Designing a minibinder against an MmcQ/YjbR family protein

The target is an MmcQ/YjbR family DNA-binding protein from Actinomycetota, and the binder is an 87-residue helical miniprotein. All structures here are models, so read every effect on binding as a prediction, not a measurement.

Target sequence: MVTWQRVAEIARELPEIEETTSWGRPSFAVRGKKFAGLSTRHDGAMWTRCDREERPLLVASNPDAYRLTPHFEASPAFLLIWLEHIDEDEVRERLIDAWLIQAPKRLAAQHDFD

Starting binder: MKEKAKEIVELLKKLSPKELREVLLDIADENMPFIDDLEEIAKLAIEMVEEGSEEAEKKLEKLLEKIFEKGMNFEYMKRMLKEKINQ

In silico complex, binder last:
């Protein structure tokens, strides 16, 4: 279980973080490209950008944390994350992966995420 | 794409501001790549309905043309709007 407040603190550690909104809910971007945000539609959930080939593996690995809704399933490059069922270390990994997807390759190459 | 966008505009005019926000949020959840475009569509549609703004209507039509050119599913959006109208 992790709070949105803690998620936001973790996201702010990422390079060149930009804080913005989608539908009035907080979201994060890098160089103008959004990669994560608080879900407007699903209470207790957030979304991130996700590698579409990895999404099925993540869902299988932790179904409670990554449970897809029928409508959200149709957005395969995005991940829905249920904050009640995920821990801080795993959220950090999801945020780093989402940032890497949206960040320019040259910027991403300047940073090493353990 | 002009004809598709005009058809959607006419459907949007049949909905209240509350209904517009509700249905366009549902559409956005299924179409996450268009989440920000759909937020702007909702703002323009509400302005069109509440204020009768012809400028908002023109901007709305152009934005709809743009998202349909980018691959937003017209038949899905049309079906969702018609279902909301008939509730």
């Amino acid at each position: 279980m992790v709070t949105w407040q803690r998620v936001a603190e973790i996201a702010r550690e990422l390079p060149e973080i930009e804080e913005t909104t989608s539908w009035g809910r907080p979201s994060f971007a890098v160089r103008g490209k959004k990669f994560a945000g608080l879900s407007t539609r699903h209470d207790g959930a957030m979304w991130t950008r996700c590698d579409r080939e990895e999404r099925p593996l993540l869902v299988a690995s932790n179904p409670d944390a990554y449970r897809l809704t029928p409508h959200f399933e149709a957005s395969p490059a995005f991940l829905l994350i249920w904050l009640e069922h995920i821990d801080e270390d795993e959220v950090r990994e999801r945020l780093i992966d989402a940032w890497l997807i949206q960040a320019p390759k040259r910027l991403a190459a300047q940073h090493d995420f353990d | 794409m002009k004809e598709k966008a005009k058809e959607i505009v006419e459907l949007l005019k049949k909905l209240s501001p509350k209904e517009l926000r509700e249905v366009l949020l549902d559409i956005a959840d299924e179409n996450m790549p268009f989440i920000d475009d759909l937020e702007e569509i909702a703002k323009l549609a509400i302005e069109m309905v509440e204020e009768g703004s012809e400028e908002a209507e023109k901007k709305l039509e152009k934005l709809l043309e743009k998202i349909f050119e980018k691959g937003m599913n017209f038949e899905y959006m049309k079906r969702m709007l018609k279902e909301k109208i008939n509730q």

The site on the target includes strand residues S22, W23, K34, W47 and F78, loop residues T40, R41, H42 and S75, and helical residues H71, F72 and A74. The binder meets it with helix 2, helix 3 and the loop between them. Each round makes one replacement in the working design, meaning the best binder so far.

As a variant of the starting design, E39→K is predicted to be a far weaker binder. In helix 3, E39 lies against the target's W23 and hydrogen-bonds to its backbone. Lysine reverses the charge and cannot accept a hydrogen bond, which may explain why no reliable binding pose emerges.

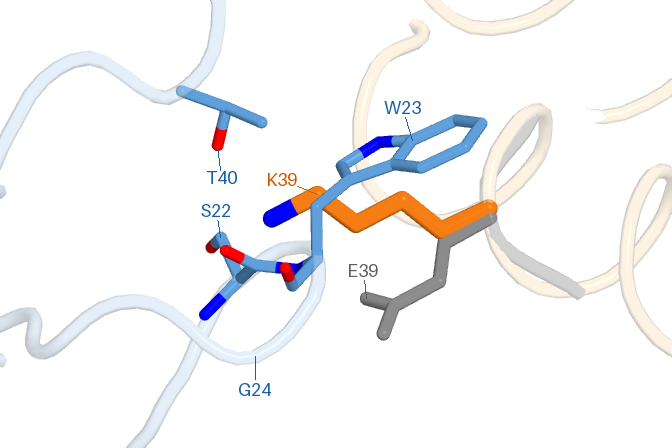
E39→K laid onto the earlier pose near target S22, W23, G24 and T40, with the old side chain gray, the new one orange and target residues blue. Dashes in these pictures mark polar contacts in a single prediction; the description keeps to bonds found in a majority of the models.

Next comes E39→F, and modeled binding worsens sharply. A phenyl ring might seem a natural partner for the target's W23, but it cannot supply glutamate's hydrogen bond. Again the binder's placement is uncertain.

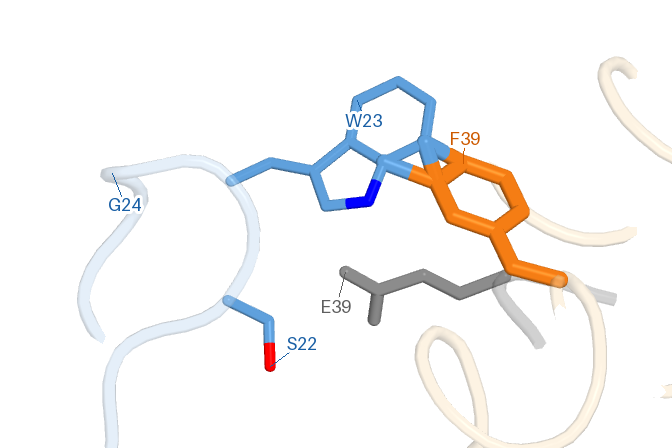
E39→F beside target S22, W23 and G24.

Relative to the working design, P33→E is predicted to bind better, and it is carried forward. This loop position touches the target's F78 with either side chain. Elsewhere, binder I35 picks up contact with target W47, while binder D36 loses its hydrogen bond to target S22. Removing proline's backbone constraint may let the loop settle more comfortably.

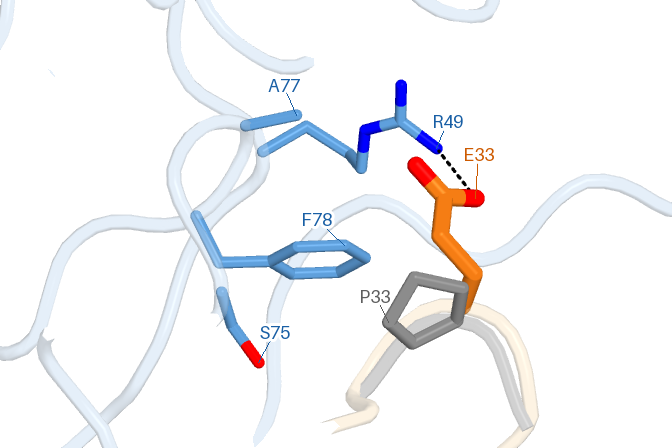
P33→E with target R49, S75, A77 and F78.

The L38→R variant is a much weaker binder in the prediction, with no dependable pose. L38, in helix 3, only grazes the target's W23, so its contacts hardly explain this. Perhaps the leucine supports the binder's own fold in a way that a charged side chain cannot.

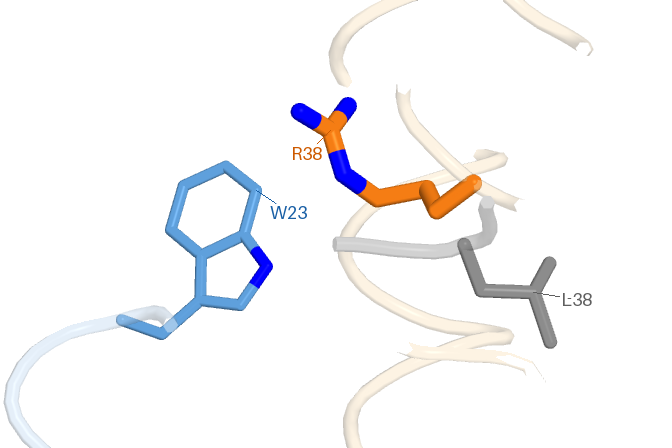
L38→R near target W23.

The following round revisits E39→F, now with E33 present, and predicted binding again falls steeply. The glutamate's bond to the target's W23 backbone is forfeited and no convincing complex forms, so the altered loop evidently does not compensate.

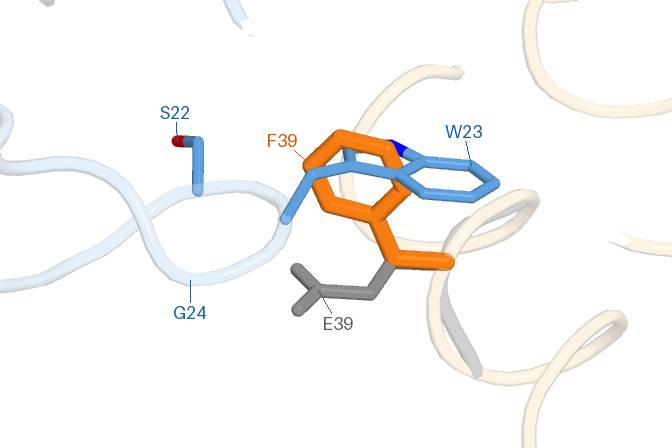
E39→F laid onto the earlier pose, with target S22, W23 and G24.

Compared with the working design, E39→R is expected to bind far worse. Arginine is long and polar, but it donates hydrogen bonds where glutamate presumably accepts one from the target's W23 backbone. As with lysine, the model cannot settle on a pose.

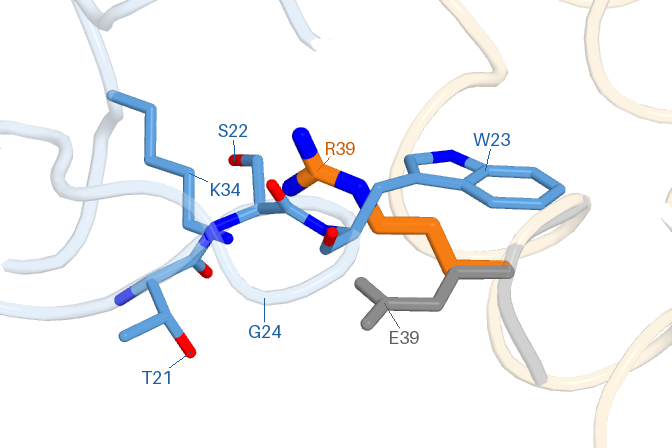
E39→R laid onto the earlier pose, with target T21, S22, W23, G24 and K34.

As a variant of the working design, D29→N is expected to be about equally effective, and D29 stays. In helix 2, this aspartate touches the target's R41, H42 and H71, hydrogen-bonds to H42 and makes a backbone hydrogen bond with S75. Asparagine retains the R41 contact and bonds to target T40 instead. Binder E30, N31 and I35 also lose their respective contacts with target A74, S75 and W47. The new bond may offset these losses, suggesting that the charge is dispensable.

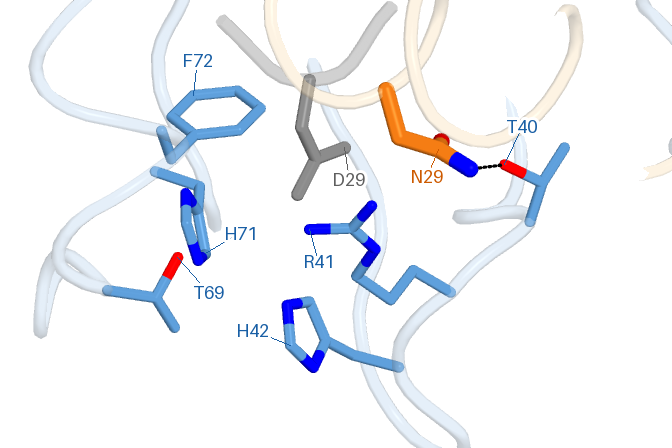
D29→N among target T40, R41, H42, H71 and F72.

With D36→Q, computed binding drops heavily. D36, in helix 3, forms a salt bridge with the target's K34. Glutamine still touches that lysine but is neutral, so the lost charge pairing is the likely cause, though its extra length could contribute.

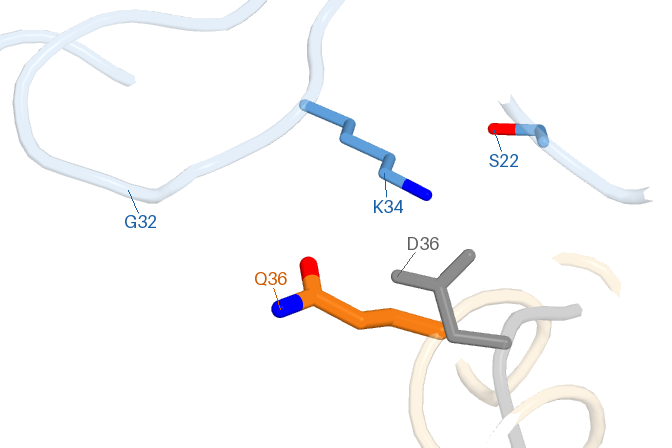
D36→Q with target S22, G32 and K34.

Against the working design, E39→V is predicted to bind much worse, and it yields no trustworthy pose. Valine is short and nonpolar, so bulk and positive charge cannot be the whole trouble here. Everything tried at this position lacks glutamate's carboxylate, which points to its hydrogen bond with the target's W23 backbone.

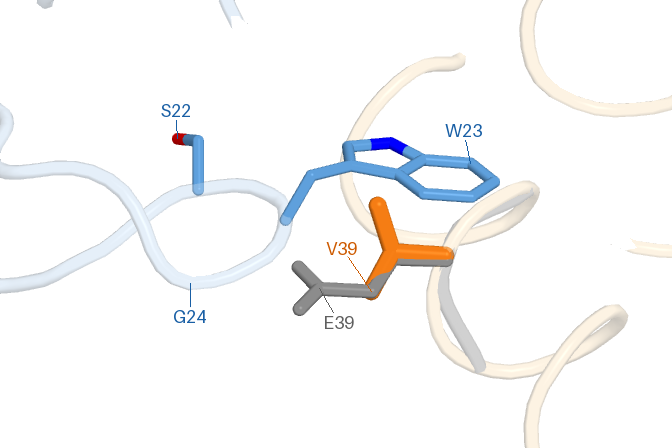
E39→V laid onto the earlier pose, with target S22, W23 and G24.

The L25→N variant is predicted to be a weaker binder. L25, in helix 2, rests against the target's W23 and T40. Asparagine still reaches W23, touches R41 and hydrogen-bonds to T40, while binder I35 loses contact with target W47. The added polar bond apparently does not repay the loss of hydrophobic surface beside the tryptophan.

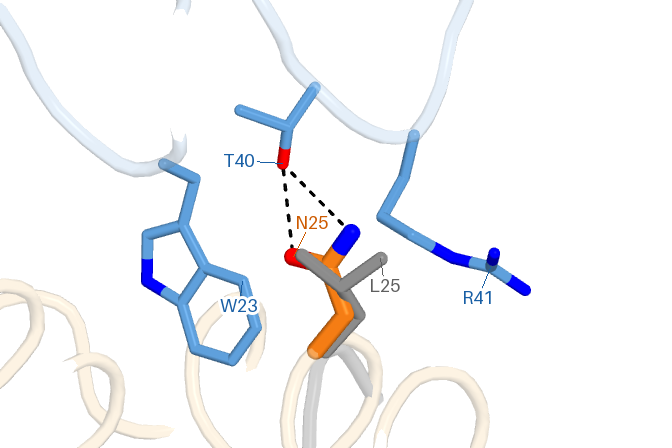
L25→N with target W23, T40 and R41.

The next replacement is R21→I, and modeled binding improves, so it joins the working design. In helix 2, R21 by now only brushes the target's W23 and T40, and isoleucine only brushes W23. These contacts do not explain the gain, although removing a positive charge from the face approaching target R41 might help.

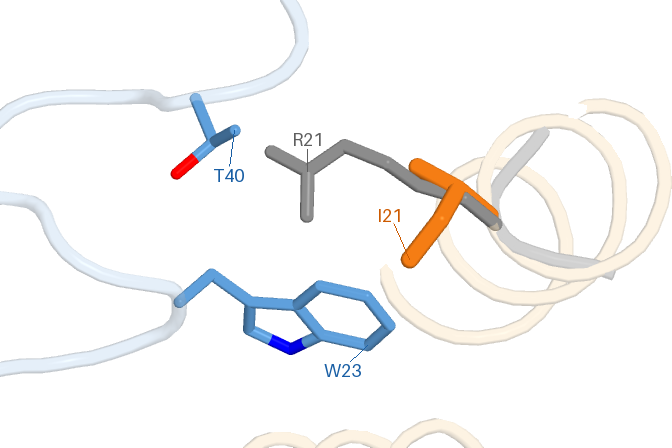
R21→I near target W23 and T40.

Relative to this working design, L25→F is computed to bind far worse. The ring keeps leucine's contacts with target W23 and T40, and binder A28 now touches W23. However, binder D29 loses its packing and hydrogen bond with target H42, and binder D26 leaves target H71. The bulkier side chain seems to shift helix 2, so hydrophobicity alone appears insufficient.

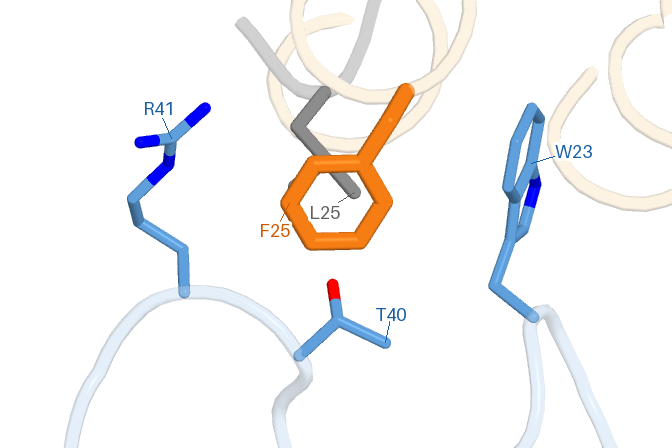
L25→F with target W23, T40 and R41.

As a variant, E30→K is a weaker binder in the model. Lysine preserves this helix 2 residue's packing against target H71 and A74 and its backbone bond with S75, but loses the hydrogen bond to H71. Binder D26 and M80 also part from H71, suggesting that glutamate helps secure that histidine within the interface.

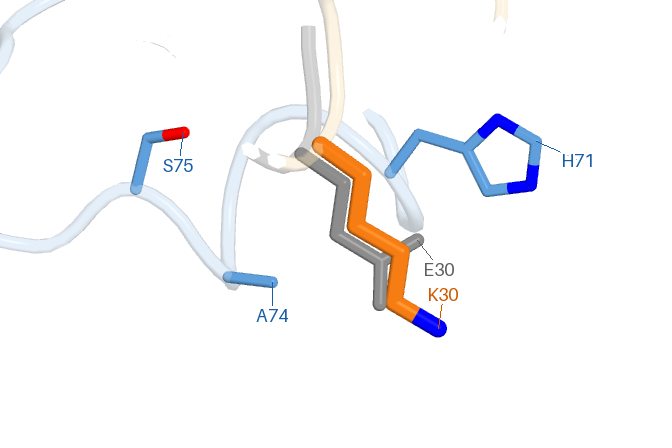
E30→K with target H71, A74 and S75.

For L25→R, the prediction is a large loss of binding. Arginine still touches target W23 and T40, but as with phenylalanine, binder A28 meets W23 while binder D29 loses packing against target H42. Together, the variants suggest that position 25 needs both leucine's moderate size and its nonpolar character.

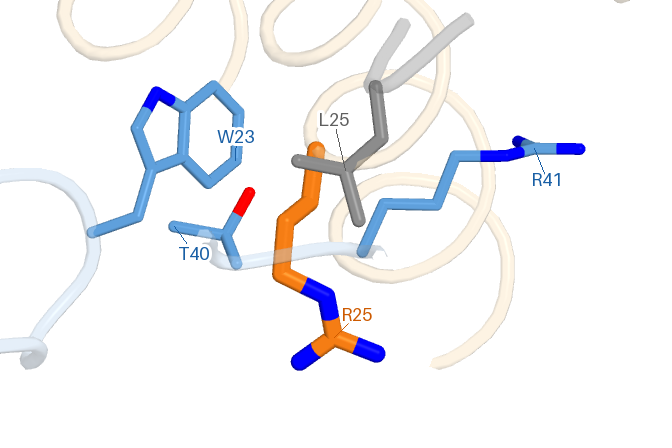
L25→R with target W23, T40 and R41.

Set against the working design, D29→A is expected to bind worse. Alanine retains only the contact with target R41, giving up H42, H71, F72 and S75. Binder D26, E30 and N31 lose contacts too, though A28 gains one with target W23. Unlike asparagine, alanine offers no substitute hydrogen bond, which may explain their different outcomes.

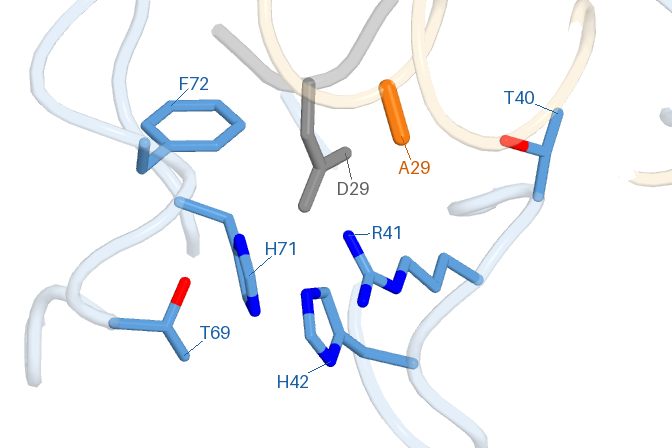
D29→A among target T40, R41, H42, H71 and F72.

The E22→D variant is predicted to be a stronger binder, and it is kept. In helix 2, E22 has no consistent contact with the target, whereas aspartate forms a salt bridge and a backbone hydrogen bond with the target's R41. The charge is unchanged, so the shorter side chain probably just positions it better.

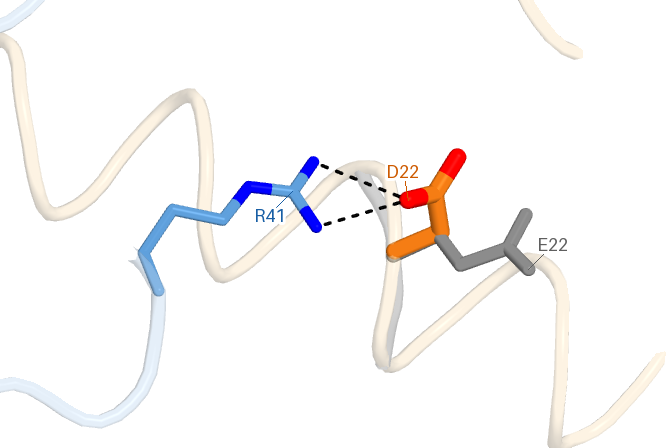
E22→D beside target R41.

The best design overall combines R21→I, E22→D and P33→E. It is predicted to bind far better than the starting design, with a confidently modeled interface in which binder D36 again hydrogen-bonds to target S22.

Final binder: MKEKAKEIVELLKKLSPKELIDVLLDIADENMEFIDDLEEIAKLAIEMVEEGSEEAEKKLEKLLEKIFEKGMNFEYMKRMLKEKINQ

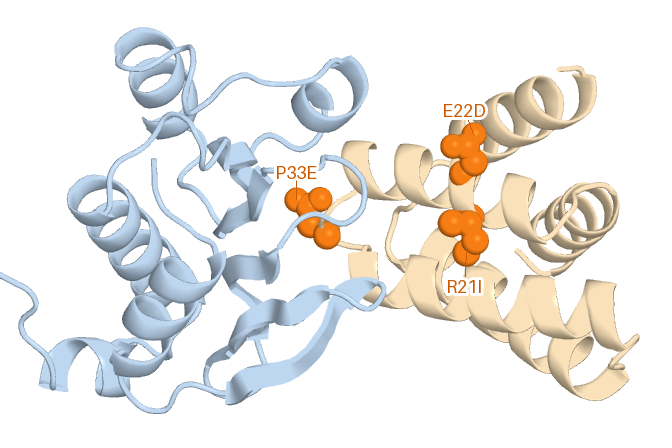
The final complex, with the target pale blue, the binder pale orange and the side chains that differ from the start as orange spheres.

For this target, the predictions favor a binder that surrounds W23 with nonpolar side chains and places acids against the polar groups nearby. On the binder, that means glutamate at 39 for the target's W23 backbone, aspartate at 36 for K34, glutamate at 30 for H71, and aspartate at 22 for R41. Position 25 does best with leucine, and position 29 with a small hydrogen-bonding residue, either aspartate or asparagine. Leucine at 38, isoleucine at 21 and glutamate at 33 are also preferred, for less certain reasons.

Binder D26 pairs with target R41, M32 lies against target W47, F72 and F78, and I35 against target W23 and W47, but these positions go untested. The models argue against positive charge at binder positions 25, 30, 38 and 39, a bulky or polar side chain at 25, alanine at 29, and giving up the carboxylate at 36 or 39.